# Design review: a helical minibinder for alanine–tRNA ligase

The starting design is a 65-residue minibinder with two helices, modelled against alanine–tRNA ligase from the Patescibacteria group. The target sequence may represent just one domain of the enzyme.

Target: MAFKCFSFENNIIRVNGIEIFKIYETYGLTPEIAQEVMTGWGLRFDDETMKECREEMKKHQELSRSVATGMFKGGLADKGAETTKLHTATHLLHQALRMILGNHVSQKGSNITVERLRFDFSHPTKLTPEELKKVEDMVNVQIKKNLPVTVEEMDKDDAVKSGALGFFVQKYGSRVKVYSISHFSKEICGGPHIRFTGELGHFTIIKEESAASGIRRIYAHLQ

Starting design: HLTQRERIIRAFIMLLQLLKSFLLMEKQKALDSPDFKGKADRIAEIDQLIRDAERRMRGYRRQLQ

This is the structural model for those sequences.
Amino acid sequence: MAFKCFSFENNIIRVNGIEIFKIYETYGLTPEIAQEVMTGWGLRFDDETMKECREEMKKHQELSRSVATGMFKGGLADKGAETTKLHTATHLLHQALRMILGNHVSQKGSNITVERLRFDFSHPTKLTPEELKKVEDMVNVQIKKNLPVTVEEMDKDDAVKSGALGFFVQKYGSRVKVYSISHFSKEICGGPHIRFTGELGHFTIIKEESAASGIRRIYAHLQ
Amino acid sequence: HLTQRERIIRAFIMLLQLLKSFLLMEKQKALDSPDFKGKADRIAEIDQLIRDAERRMRGYRRQLQ
């Protein structure tokens, strides 16, 4: 392992970008953070190293998607992929509710199983059938657009200034991940997401009910 | 439950352990090589890099409490 990660090149220790990707898989260390810190150690983590890492990330993402869709039918990977899809669908639902009902809508809780998402939010009254259909249709429009899902890591203050929504203020060190679904949704979130909304299939609201005074609950799934 | 920060710090400790292992192996290669100009300086440079890696590991370990 040590032989694969480092090499001397002209008396400077170079980092192997392919091997750094393997550390990313294990510990969640992004190439950008690794570059900043390892350069501070005096190692060469140059643009070529970064290119190697990003290309290896692309290969792994393509293999994981192929494996999830073709080789691991009904397995644990399929269950992880389904909950990941529902996590992204929750972000679409959250923004759609805000657009249809108003900016008073804020997340009060959520729960995801392989079968469905549950989303709790602030709203004073039961939703009408027309409101539910508008929300459902808006989510499905975003799915049909096959929008890209991207992530940026930034300081919490910068995320708030950029307009990102957030349910919990996380964490020590004030660095947060912000997931964007094109220009439709931007949220602080720690969980994994799909790359494109078209992967979600079809979004269906199962029911809407009271969770508590002033808090509504929506159950939904993907088909 | 490890936070993302704690996972990253543990990643850096592991990378420094790997760097130290690499440097020890490079030091052994230099020691085993026939004499060449600057051999003592080369070994001293590797030793300093090892000490730097060890110092950094101690710093990160303190951040994990």

All structures and binding effects described here are computed predictions, not measurements.

The binder's first helix supplies most of the interface. Its Ala11, Phe12, Met14, Leu15 and Leu16 cover a largely hydrophobic surface formed by target Ile23, Tyr27, Leu29, Val37, Met38 and Trp41. Farther along, binder Leu19, Phe22, Leu23 and Glu26 meet the target strands carrying Phe6, Phe8 and Ile13, and binder Met25 reaches target Phe3. From the second helix, Arg42 meets target Phe8, while Arg56 and Tyr60 lie against target Trp41.

Each mutant is built from the best design so far, called the baseline, and compared with it. All swaps are in the binder.

## Gln63 to Met

With Gln63 swapped to Met, the complex is likely tighter than with the starting design. This position, near the end of the second helix, makes no lasting target contact with either side chain. The binder shifts on the target, but the contacts do not explain the gain. Met63 joins the baseline.

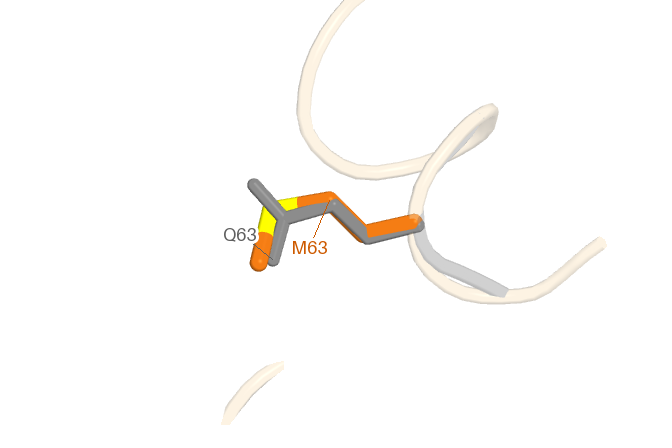
Gln63 to Met, with the old side chain in gray and the new in orange; target residues, blue in other close-ups, are too distant to appear. These views use one predicted model apiece and draw its polar contacts as dashes; a bond that most other predictions lack is treated as absent in the text.

## His1 to Leu

Swapping His1 to Leu leaves predicted affinity about the same. The pose moves, but neither residue at this terminal loop position settles against the target. The baseline keeps His1.

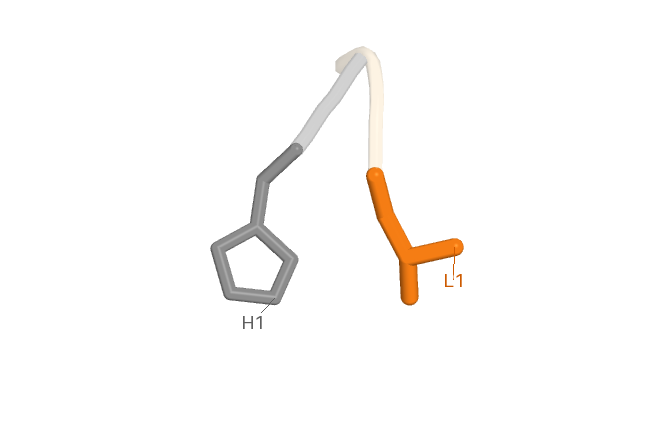
His1 to Leu, with no target residue near enough to draw.

## Gln4 to Arg and Phe12 to Ala

When Gln4 to Arg and Phe12 to Ala are introduced in the first helix, the modelled complex is weaker. Phe12 rests against target Leu29, Ile33, Val37 and Trp41, whereas Ala reaches only Trp41. Position 4 trades glancing contact with target Tyr27 and Gly28 for equally light contact with Ile33.

In the shifted pose, binder Arg7 hydrogen-bonds to the backbone of target Tyr27, and binder Leu18 and Leu49 meet target Ile23 and Phe8, respectively. Losing the aromatic ring plausibly outweighs these additions, though the pair does not isolate its cost. Neither swap is kept.

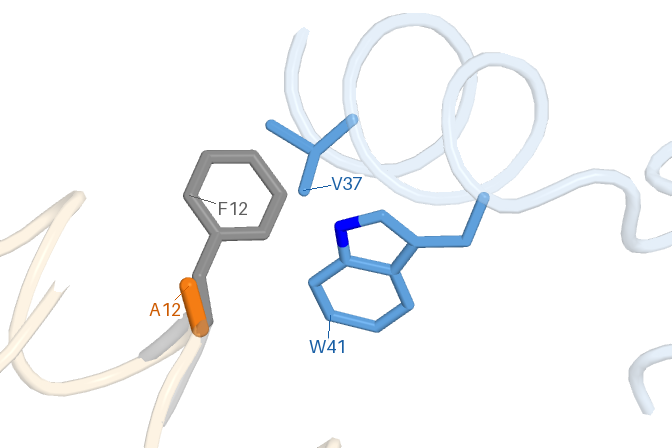
Phe12 to Ala beside target Val37 and Trp41.

## Arg7 to Tyr and Arg56 to Leu

The mutant bearing Arg7 to Tyr and Arg56 to Leu likely forms a looser complex than the baseline. Position 7, in the first helix, still grazes target Tyr27, and position 56 still lies against target Trp41. As the binder moves, its Tyr60 even gains a hydrogen bond to that tryptophan. These contacts leave the loss unexplained, and both arginines stay.

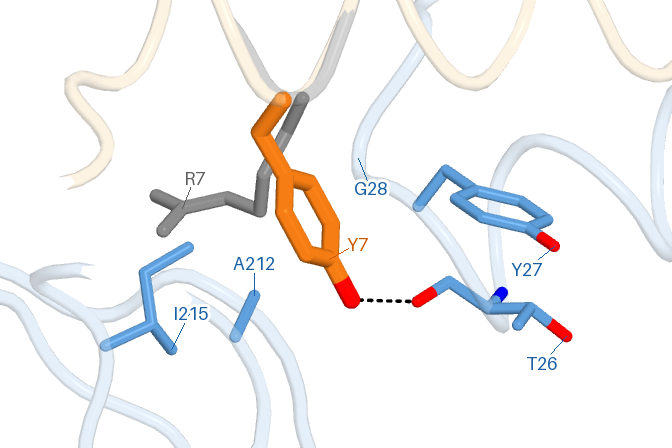
Arg7 to Tyr with target Thr26, Tyr27, Gly28, Ala212 and Ile215.

## Gln4 to Val

Changing Gln4 to Val lowers predicted affinity. Gln4 brushes target Tyr27 and Gly28, while Val has no stable contact in the altered pose. Valine is shorter and branches next to the backbone, which helices tend to disfavor, so lost reach or a less stable helix start may contribute. The swap is dropped.

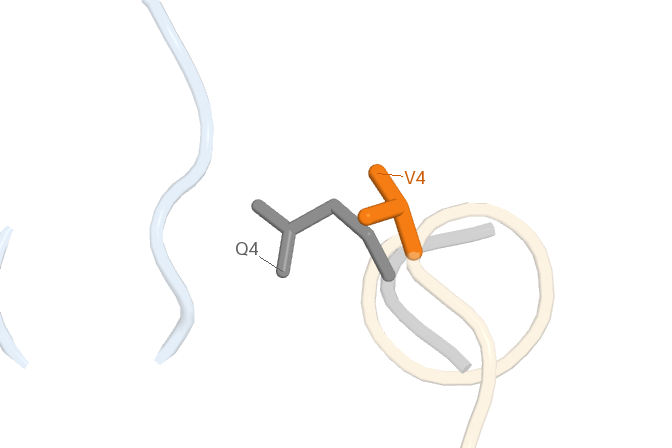
Gln4 to Val, with no target residue within drawing range.

## Leu19 to Arg

When Leu19 becomes Arg, the complex is predicted to be far weaker. Leu19, midway along the first helix, nestles among target Phe6, Ile13 and Leu43. The mutant cannot be placed reliably on the target, so its contacts are unknown. A likely cause is the cost of burying a long, charged side chain among nonpolar ones. Leu19 stays.

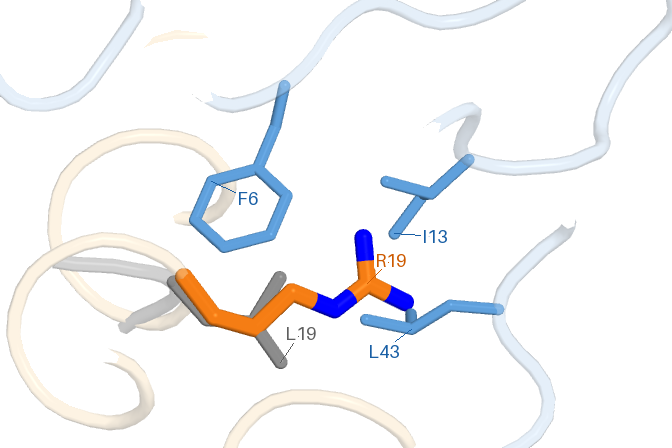
Leu19 to Arg, overlaid on the baseline pose, with target Phe6, Ile13 and Leu43.

## Gln4 to Ile

The complex with Gln4 swapped to Ile is likely looser than the baseline's. Again the pose changes and the light contacts with target Tyr27 and Gly28 disappear. Ile is larger than Val but similarly branched and nonpolar. Since Arg also loses those contacts in its paired mutant, glutamine may particularly suit this edge of the site. Gln4 is retained.

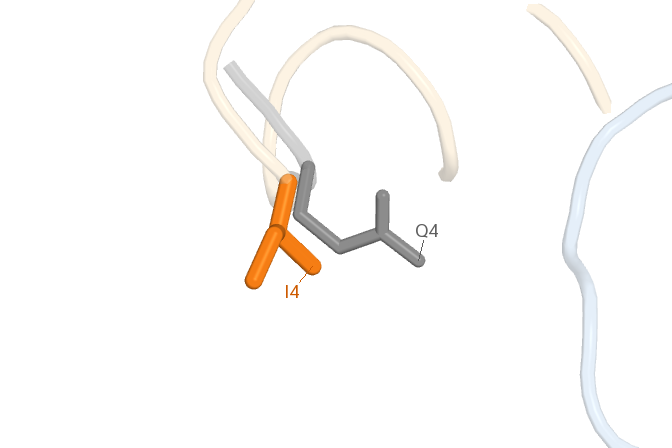
Gln4 to Ile, with no target residue close enough to show.

## Arg7 to Tyr and Phe22 to Val

Combining Arg7 to Tyr with Phe22 to Val worsens computed affinity. Phe22 spreads across target Phe3, Phe6, Ser7, Phe8 and Ile13, but the smaller Val retains only Ile13. Tyr7 now rests more fully against target Tyr27.

The rearrangement extends along the first helix. Binder Leu15 gains target Ala34, Val37 and Phe45, while binder Phe12, Leu18 and Leu19 lose target Trp41, Ala2 and Phe6, respectively. Removing a ring from an aromatic patch is a plausible cause, but Tyr7 appears in both this and an earlier weakened mutant and may share the blame. Neither swap is carried forward.

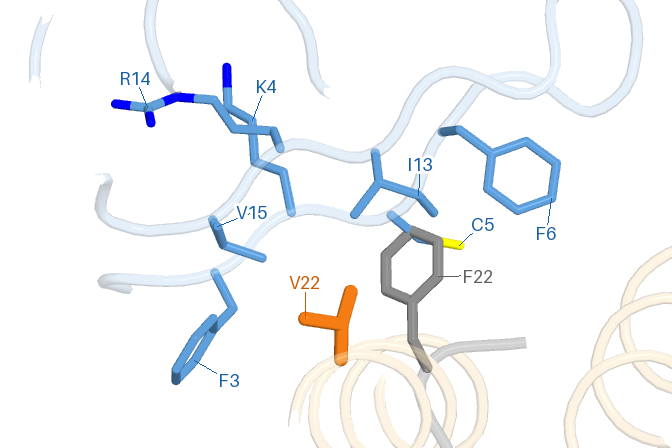
Phe22 to Val with target residues including Phe3, Phe6 and Ile13.

## Tyr60 to Leu

With Tyr60 changed to Leu, the modelled complex is about as tight as before. The pose shifts, and Leu does not maintain the tyrosine's contact with target Trp41. That contact from the second helix therefore appears dispensable. The baseline is unchanged.

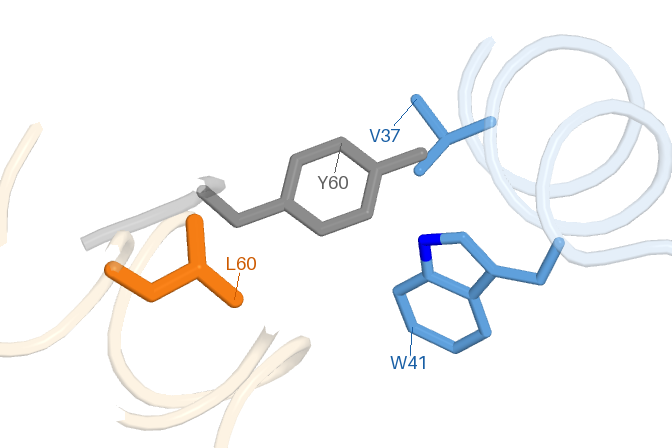
Tyr60 to Leu with target Val37 and Trp41.

## Thr3 to Glu and Met25 to Val

The binder bearing Thr3 to Glu and Met25 to Val likely binds much as the baseline does. Loop position 3 has no persistent target contact in either form. Val25 gives up methionine's contact with target Phe3, and binder Leu18 loses its hold on target Ala2 as the pose adjusts. These peripheral contacts seem to matter little, unless the swaps offset each other. Neither is adopted.

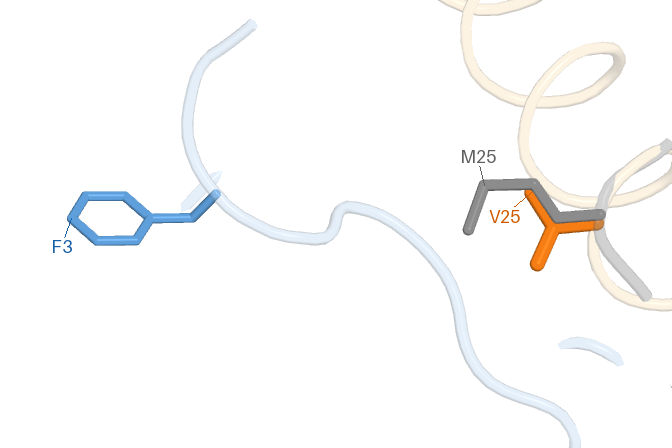
Met25 to Val with target Phe3.

## Arg10 to His and Leu49 to Gln

Pairing Arg10 to His with Leu49 to Gln improves predicted affinity. In the first helix, His10 grazes target Tyr27, where Arg had no lasting contact. In the second, Gln49 keeps leucine's light touch on target Ile13 and also brushes Phe8.

These small additions, or the accompanying shift in pose, may improve the fit at the rim, but neither swap can be credited alone. Both enter the baseline alongside Met63.

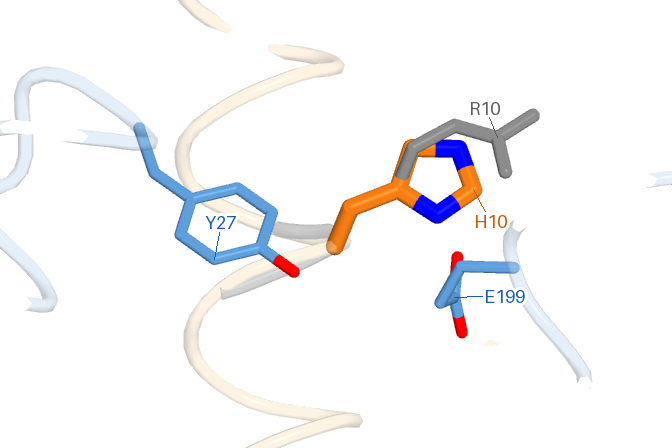
Arg10 to His with target Tyr27 and Glu199.

## Leu18 to Gly

When Leu18 becomes Gly, computed binding is about the same. In this baseline, Leu18 only skims target Phe6 from the first helix. After a shift in pose, Gly lies lightly against target Ala2, Phe3 and Phe6, and binder Tyr60 loses contact with target Trp41. The leucine side chain appears to contribute little, but with no gain from removing it, it stays.

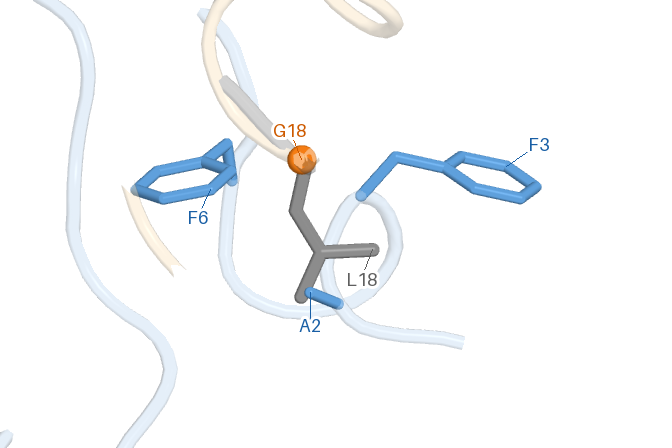
Leu18 to Gly with target Ala2, Phe3 and Phe6.

## Leu15 to Ile

With Leu15 swapped to Ile, the complex is likely far looser than the baseline's. Both side chains sit at the center of the interface against target Ile23, Met38 and Trp41, so the list of partners does not explain the drop. The pose does change. Moving the branch closer to the backbone may spoil a close fit or strain the helix, even at equal size and similar hydrophobicity. Leu15 is retained.

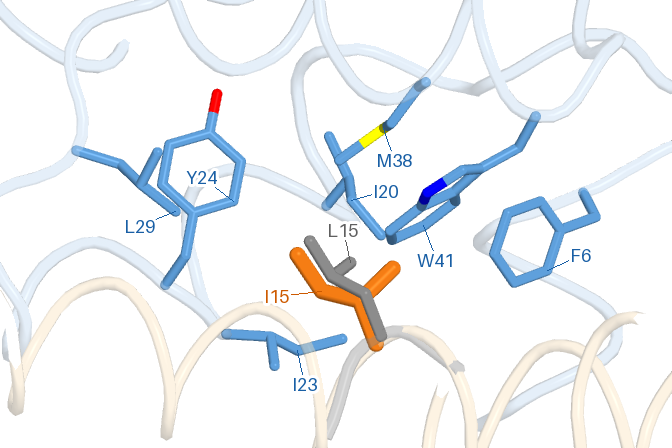
Leu15 to Ile among target residues including Ile23, Met38 and Trp41.

## Ala11 to Leu

Swapping Ala11 to Leu reduces expected affinity. Either residue lies against target Tyr27 and Leu29, but with Leu the binder repositions. Its Ile8 loses target Leu29, while its Leu23 meets target Phe8 and its Tyr60 hydrogen-bonds to target Trp41. The bulkier side chain may prop up the first helix where alanine lets it sit close. Ala11 stays.

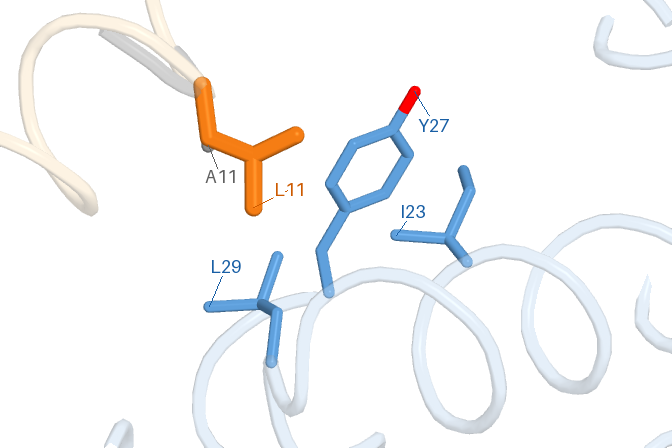
Ala11 to Leu with target Ile23, Tyr27 and Leu29.

## Met14 to His

When Met14 is replaced by His, the modelled complex is tighter. Both residues lean on target Tyr27 from the first helix. In the adjusted pose, binder Arg42 gains contact with target Phe8, and binder Tyr60 loses target Trp41. Histidine's flat, polar ring may complement the tyrosine better than flexible methionine does, although the contacts alone do not establish this. His14 is kept.

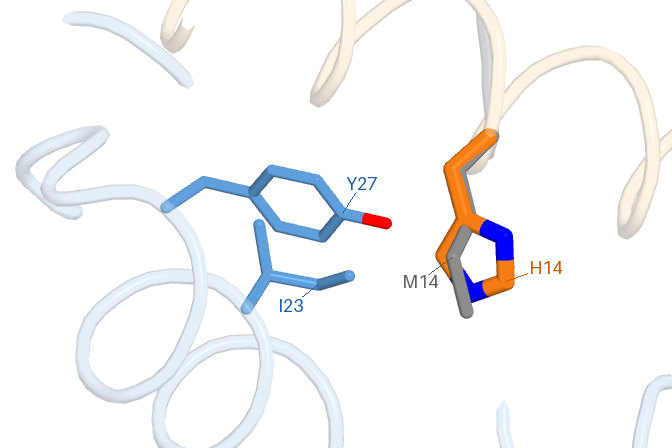
Met14 to His with target Ile23 and Tyr27.

## The resulting design

The best design carries Arg10 to His, Met14 to His, Leu49 to Gln and Gln63 to Met. It is predicted to bind far better than the starting design, and its interface is modelled with confidence.

Final design: HLTQRERIIHAFIHLLQLLKSFLLMEKQKALDSPDFKGKADRIAEIDQQIRDAERRMRGYRRMLQ

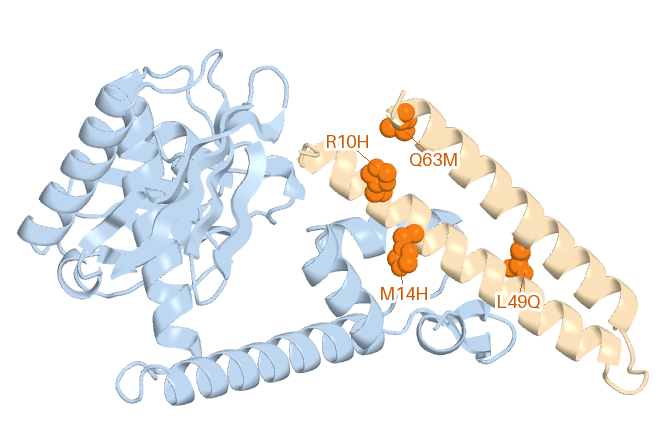
The whole final complex, with the target pale blue, the binder pale orange and side chains that differ from the start as orange spheres.

## What this target wants from a binder

The predictions favor a helix with a closely fitted hydrophobic face. The clearest requirements are leucine at binder position 15, against target Ile23, Met38 and Trp41, and a nonpolar residue such as leucine at 19, against target Phe6, Ile13 and Leu43. Binder position 11 does better small. Phenylalanines at 12 and 22 span broad target patches and look worth preserving, though that evidence comes from paired swaps.

Near target Tyr27, the models favor polar binder residues: Gln4, His14 and, as part of a pair with the more distant Gln49, His10. Met63 is favored without an evident contact. Binder positions 1, 3, 18, 25 and 60 appear tolerant of the swaps tried.

The predictions argue most strongly against arginine at 19 and isoleucine at 15. They also discourage added bulk at 11, valine or isoleucine at 4, and the tested pairs that shrink an interface phenylalanine or put tyrosine at 7.